Side-chain swaps in a nanobody against RelB

The starting design was a nanobody of 113 residues with no reliably predicted way of sitting on its target, the bacterial addiction module antitoxin RelB. All structures and binding outcomes described here were computed, and none was measured in an assay.

Target sequence: MTYRLLYHPLVAEDIENLPENIKDRLQGAIEKRLAPDPVRAGRPLKQSLAGHRKMRVGDYRVIYRVLGDAIMVLKIGHRKDVYTKVKQRLISKPV

Starting nanobody: QVQLQESGGGLVQPGGSLRLSCAASGTTFRYSIRGWYRQAPGKERELVASIMKTFVINYAESVEGRFTISRDNVKNTLYLQMNSLKPEDTAMYYCRDKKSDSWGQGTQVTVSS

This is the structural model for those sequences.
């Protein structure tokens, strides 16, 4: 069973300027790992990000939540700053 | 540089369907964001739907569930399937390739009883 993928409007811009091989790895991870099994693909987040999960793809993180039969991808970014930036995104453009 | 040509617009009754096509030629980029925009008379151009390659897809709230964007990498063609059309969907529809900042010349969609 494969979950329906939804993307925050800013996710395309999160990855737009990354190298093409990194975009390929991110797409492959999302379609082949995340969509089929979002619980196993990543780990839950805590505190202010409770209810969200992260999937690791090299130095990058895919921040998402599961909503019924869909997965909402909220942000893709480098491990150094993705958590701070997704908090900012959720405050200014709550979904 | 990318050249874009839209087609598939027309006159349709409310509740009807249309499929827009945007053929791309020239130098194209696999991960460039492509999108459909529309502009009604007296209004600003607005994003309707965007797609990066075939996986990161976004829609304007007003068309969610009714419109479907897709991209055929073999034909280098971007599509917009428009279902359950409403009079407020009446506009000139434009295809855009973000990386090259290229636009097509537009195709008119008119939804009228």
């Amino acid at each position: 069973m494969t979950y329906r993928l939804l993307y925050h409007p800013l996710v395309a811009e999160d990855i737009e300027n990354l190298p093409e091989n990194i975009k390929d790895r991110l797409q492959g991870a999302i379609e082949k790992r995340l969509a089929p099994d979002p619980v196993r693909a990543g780990r839950p987040l805590k505190q202010s990000l409770a209810g969200h999960r992260k999937m690791r793809v090299g130095d990058y993180r895919v921040i998402y939540r599961v909503l019924g039969d869909a997965i909402m991808v909220l942000k893709i970014g480098h491990r150094k700053d993705v958590y701070t930036k997704v908090k900012q995104r959720l405050i200014s453009k709550p979904v | 540089q990318v050249q874009l040509q839209e087609s598939g617009g027309g006159l349709v009754q409310p509740g009807g369907s249309l499929r827009l096509s945007c053929a791309a030629s020239g130098t194209t980029f696999r991960y460039s964001i492509r999108g459909w925009y529309r502009q009604a008379p007296g209004k600003e151009r607005e994003l309707v739907a965007s797609i990066m390659k075939t996986f990161v897809i976004n829609y304007a709230e007003s068309v969610e569930g009714r419109f479907t964007i897709s991209r055929d990498n073999v034909k280098n063609t971007l599509y917009l399937q428009m279902n359950s059309l409403k009079p407020e969907d009446t506009a000139m529809y434009y295809c855009r390739d973000k990386k090259s900042d290229s636009w097509g010349q537009g195709t008119q969609v008119t939804v009228s009883s």

Residues are numbered sequentially along each chain rather than by an antibody scheme. Every swap was made in the nanobody and judged against the best design so far, called the current lead.

The first step, Lys98Pro in CDR3, was expected to weaken binding. Proline removes a positive charge and constrains the backbone, but neither design had a dependable pose, so no contact could be blamed. Lys98 stayed.

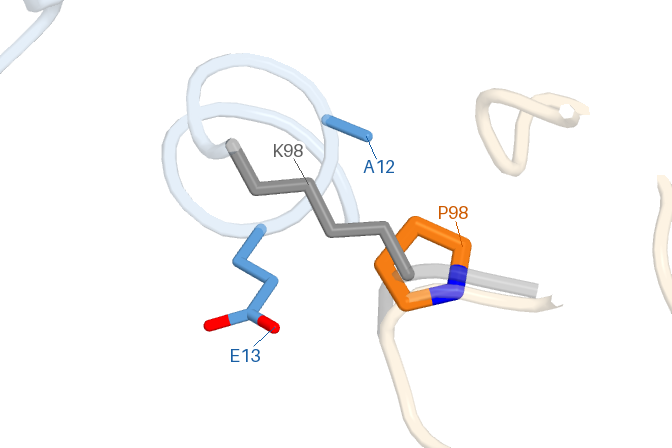
Lys98Pro near target Ala12 and Glu13, with the old binder laid onto the new pose, the old side chain gray, the new one orange and target residues blue. Each close-up shows one of several predicted models, with close polar atoms joined by dashes; only those that persist from model to model count as bonds in the text.

Arg30Lys/Met52Leu, in CDR1 and CDR2, improved predicted binding. A defined pose emerged, with Leu52 against target Ala12, Ile15 and Glu16, a partly nonpolar patch of helix and loop suited to an aliphatic side chain. Lys30 made no lasting contact, though neither swap could be credited alone. The pair became the current lead.

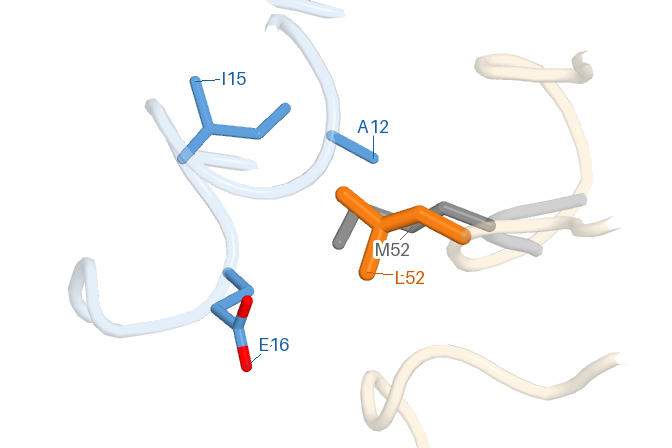
Met52Leu with target Ala12, Ile15 and Glu16.

With Leu52Phe, modelled affinity fell. The pose became uncertain, suggesting that the patch around target Ala12 and Ile15 accommodated leucine better than a larger, rigid ring. Leu52 was retained.

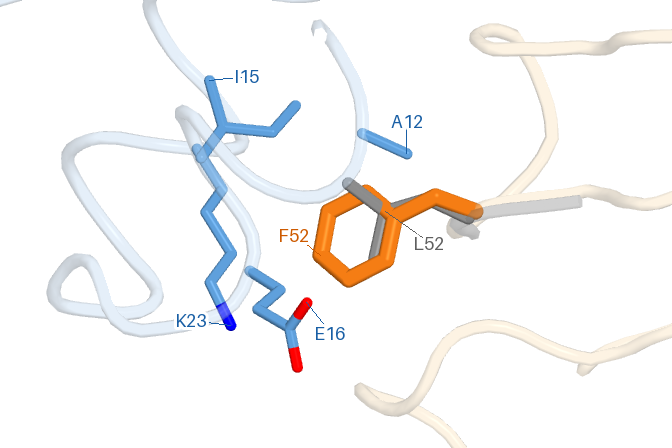
Leu52Phe with target Ala12, Ile15, Glu16 and Lys23.

Arg34Met in CDR1 was predicted to bind more strongly. Neither side chain touched the target consistently, so the effect was presumably indirect. Nanobody Lys53 gave up a hydrogen bond to target Gln27, while gaining a salt bridge to Glu20 and packing against Lys23. Met34 joined the current lead.

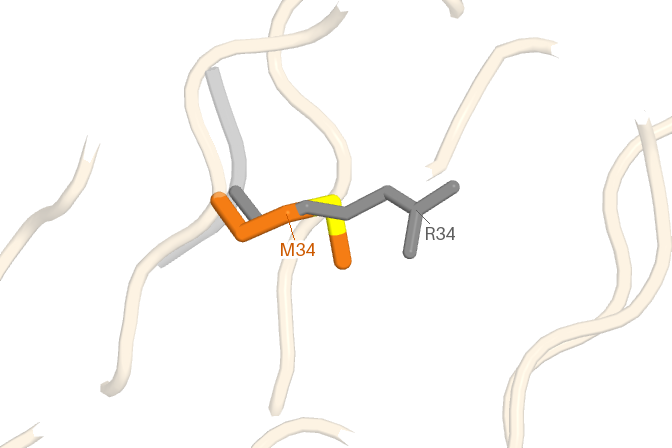
Arg34Met, with no target residue close enough to draw.

Phe29Tyr in CDR1 did essentially nothing to computed binding. Neither ring made steady contact with the target, so the added hydroxyl apparently had little to offer. Phe29 remained.

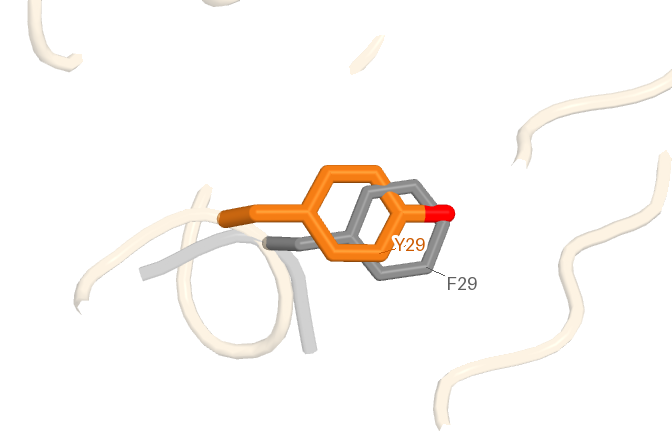
Phe29Tyr, with no target residue near enough to show.

For Phe55Leu/Lys99Phe, predicted affinity fell sharply. Phe55 in CDR2 had rested on target Ile15 and Gln27, whereas Lys99 in CDR3 had only grazed Glu16. The variant had no reliable pose and was dropped. Losing the ring at 55 was a plausible cause, but the two swaps could not be separated.

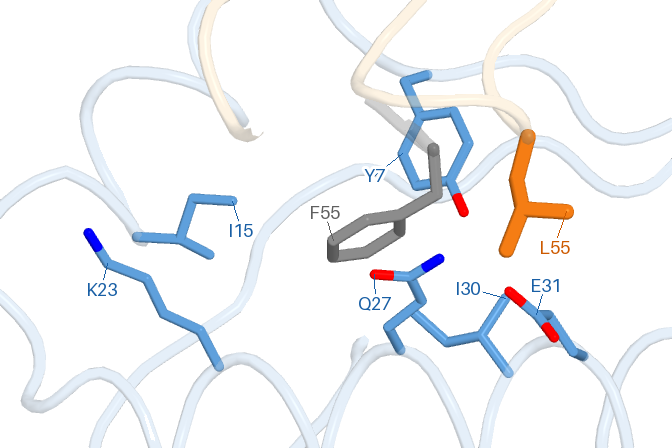
Phe55Leu with target Tyr7, Ile15, Lys23, Gln27, Ile30 and Glu31.

Lys53Asn in CDR2 was expected to bind much more weakly. Lysine had formed salt bridges with target Glu20 and Asp24 and lain against Lys23. The shorter, neutral asparagine merely brushed Gln27, apparently surrendering those interactions with nothing in return. The current lead stood.

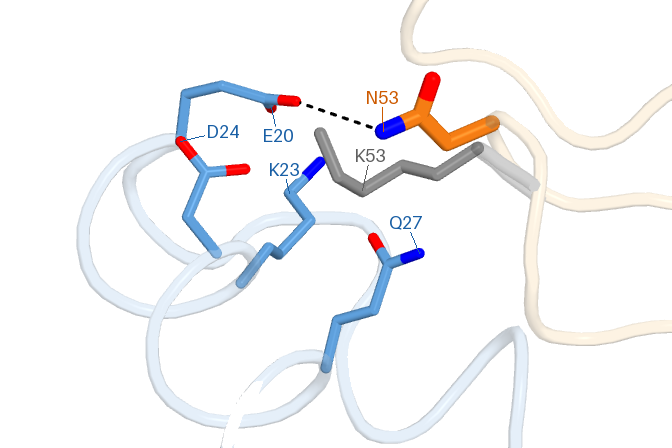
Lys53Asn with target Glu20, Lys23, Asp24 and Gln27.

Met34Arg/Leu52Ile greatly reduced predicted binding and was discarded. Position 34 had been out of contact, while Leu52 had packed against target Ala12, Ile15 and Glu16; now the pose was uncertain. Restoring arginine undid an earlier gain, but Arg34 had allowed a defined pose alongside Leu52. That implicated isoleucine too, perhaps because branching next to the backbone fitted the patch poorly.

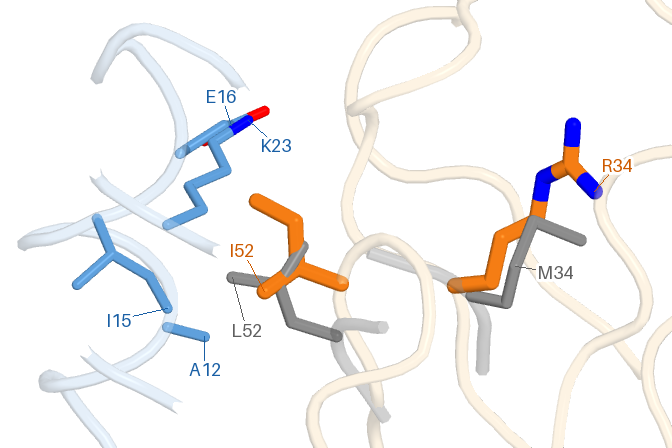
Leu52Ile and Met34Arg, with target Ala12, Ile15, Glu16 and Lys23.

Under Tyr31Trp/Lys98Leu, modelled affinity dropped steeply. Tyr31 in CDR1 had lain against target Glu20, and Lys98 had packed against Glu13 and formed salt bridges with both Glu13 and Glu16. No trustworthy pose remained. Leucine cannot pair with carboxylates and tryptophan needs more room, so either swap might have contributed. Neither was kept.

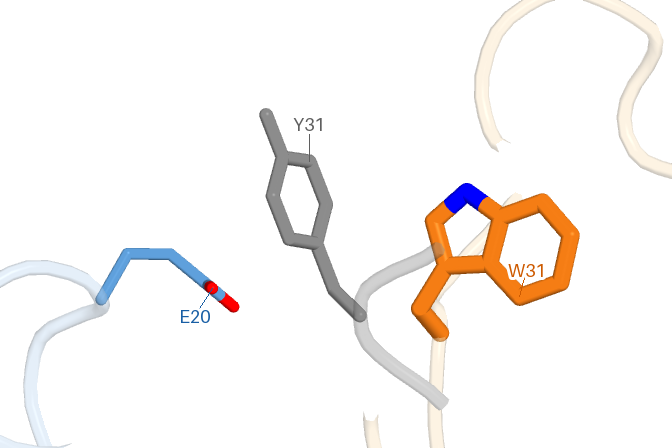
Tyr31Trp with target Glu20.

Lys53Asp was predicted to give far weaker binding. The salt bridges to target Glu20 and Asp24 vanished, and aspartate found no stable partner. A negative charge facing that acidic stretch of helix was probably repelled. The swap was rejected.

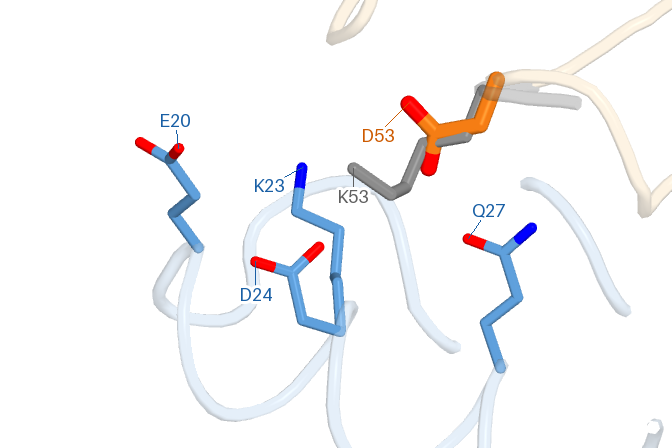
Lys53Asp with target Glu20, Lys23, Asp24 and Gln27.

Ile33His/Lys53Glu also cut computed binding severely. Ile33 in CDR1 had packed against target Ala12, Glu13 and Glu16, but histidine only skimmed Ala12 and Glu16. Glu53 formed a salt bridge with target Lys23 in place of lysine's bridges to Glu20 and Asp24, and nanobody Lys98 lost its hold on Glu13 and Glu16. One new ion pair seemingly could not offset these losses, and both swaps were abandoned.

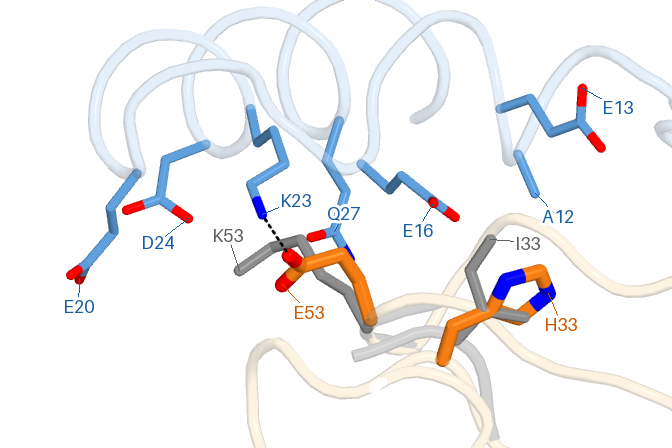
Lys53Glu and Ile33His with target Ala12, Glu13, Glu16, Glu20, Lys23, Asp24 and Gln27.

With Phe55Met, predicted affinity fell a long way, and the model no longer settled on a pose. This swap isolated position 55 and suggested that target Ile15 and Gln27 were better served by a flat aromatic face than by a flexible hydrophobic chain. Phe55 stayed.

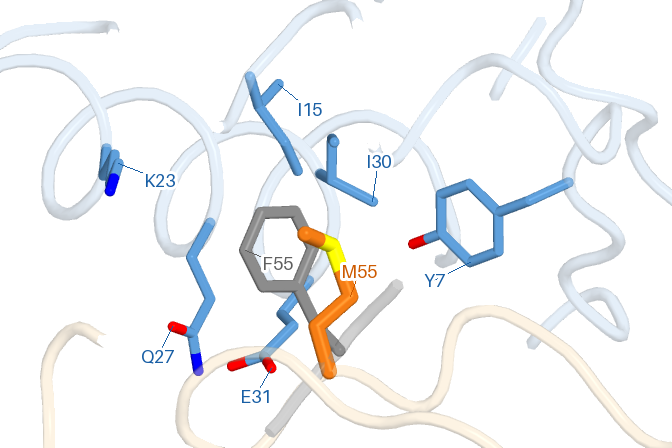
Phe55Met with target Tyr7, Ile15, Lys23, Gln27, Ile30 and Glu31.

Val56Trp in CDR2 was expected to bind more weakly. Valine had nestled against target Tyr7, Val11 and Ala12. Tryptophan kept Tyr7 and reached Ile15, Leu26, Gln27, Ile30 and Ile76, while nanobody Phe55 and Asn58 picked up target Glu31 and Pro9, respectively. However, Phe55 left target Ile15, Thr54 lost its hydrogen bond to target Gln27, and Lys53 came off target Lys23. The bulky ring seemed to gain its contacts by displacing its neighbours, and Val56 was kept.

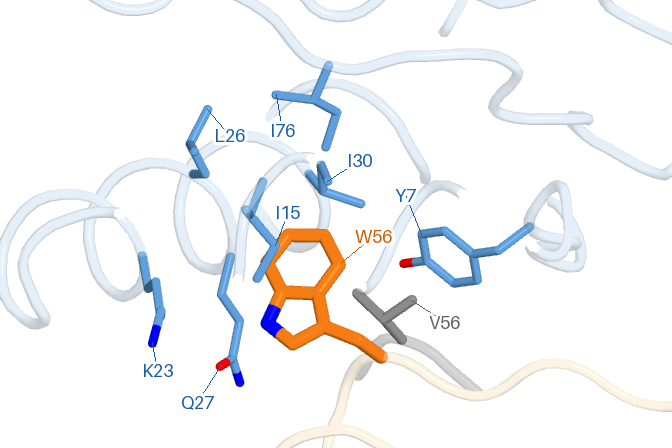
Val56Trp with target Tyr7, Ile15, Lys23, Leu26, Gln27, Ile30 and Ile76.

Lys53Gly improved predicted binding. Glycine made no steady contact, and nanobody Ile33 and Lys98 stopped packing against target Glu13. Yet nanobody Lys30 now lay against target Glu20 and formed a salt bridge with Asp24, while nanobody Tyr31 packed against target Lys23. Removing the side chain may have let CDR1 take over this helix, whereas asparagine, aspartate and glutamate had removed the positive charge without vacating the space. Gly53 entered the current lead.

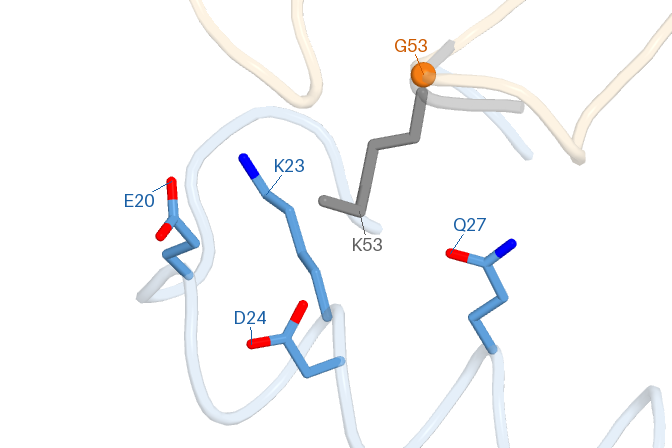
Lys53Gly with target Glu20, Lys23, Asp24 and Gln27.

For Lys98His, computed affinity declined sharply. The salt bridges to target Glu13 and Glu16 gave way to a hydrogen bond with Glu16. In CDR1, Tyr31 gained a backbone hydrogen bond with target Lys23 and Ile33 regained target Glu13, but Lys30 stopped packing on target Glu20. Histidine, shorter and mostly uncharged, was probably a poor partner for the glutamates. Lys98 was retained.

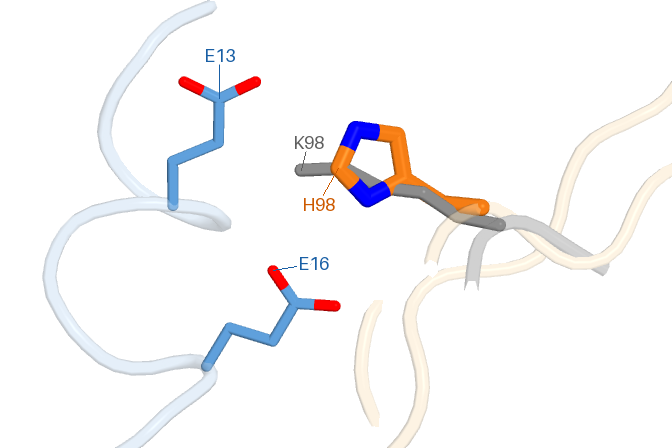
Lys98His with target Glu13 and Glu16.

Tyr31Ile was predicted to bind far more weakly. Tyrosine had spread across target Glu20, Lys23 and Asp24 and hydrogen-bonded to Asp24 and Gln27. Isoleucine kept only Glu20, and nanobody Lys30 lost both its target partners. The ring and hydroxyl thus appeared to anchor this part of CDR1, and Tyr31 stayed.

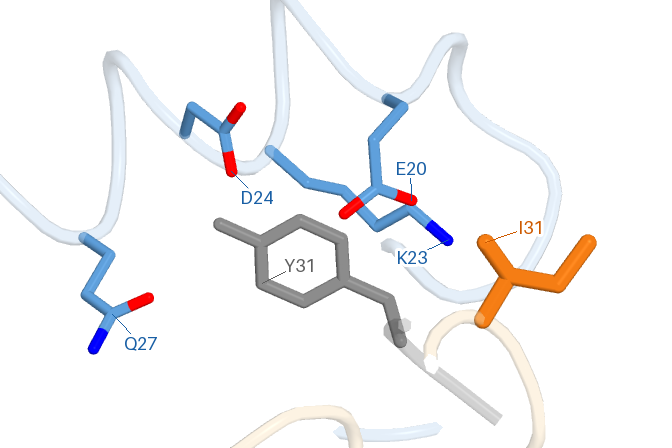
Tyr31Ile with target Glu20, Lys23, Asp24 and Gln27.

Ile57Thr in CDR2 left modelled binding about the same. Both side chains made only glancing contact with target Tyr7, which presumably made the change in polarity unimportant. The swap was not adopted.

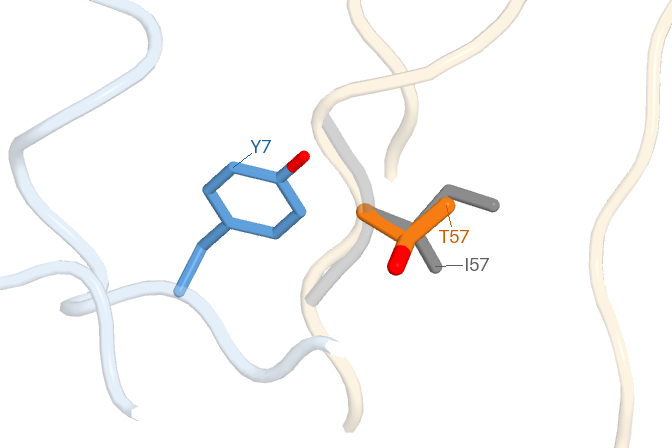
Ile57Thr with target Tyr7.

The best design overall carried Arg30Lys/Arg34Met/Met52Leu/Lys53Gly. It had a confidently modelled interface and was predicted to bind far better than the starting nanobody.

Final nanobody: QVQLQESGGGLVQPGGSLRLSCAASGTTFKYSIMGWYRQAPGKERELVASILGTFVINYAESVEGRFTISRDNVKNTLYLQMNSLKPEDTAMYYCRDKKSDSWGQGTQVTVSS

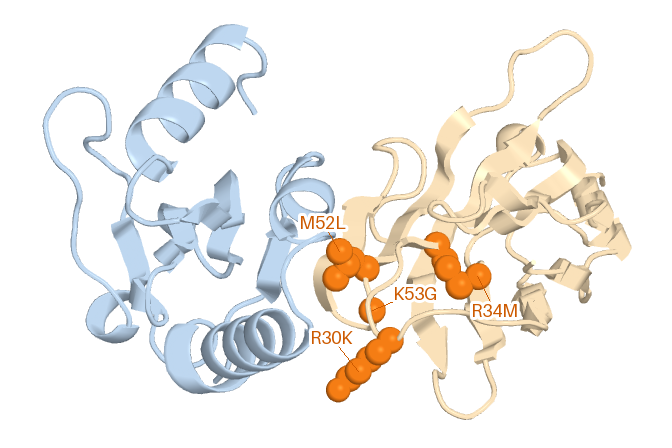
The final complex, with the target pale blue, the binder pale orange and the side chains that differ from the start shown as orange spheres.

The predictions favored a binder with a closely fitted hydrophobic centre. Nanobody Leu52 and Ile33 covered target Ala12 and Glu16, with Leu52 also reaching Ile15. Aromatic Phe55 lay on target Ile15 and Gln27, and compact Val56 on target Tyr7, Val11 and Ala12. Nanobody Thr54 and Asn58 added hydrogen bonds to target Gln27 and the Tyr7 backbone, respectively, although neither was varied.

Around this centre, the models favored long, positive side chains facing the target's acidic residues: Lys98 for Glu13 and Glu16, and Lys30 for Asp24. They also favored tyrosine at binder position 31, for both packing and hydrogen bonding, methionine at 34, and glycine at 53, with lysine the next best there. They argued against extra bulk at 52 or 56, isoleucine at 52, losing the ring at 31 or 55, losing the charge at 98, and placing asparagine or an acidic side chain at 53.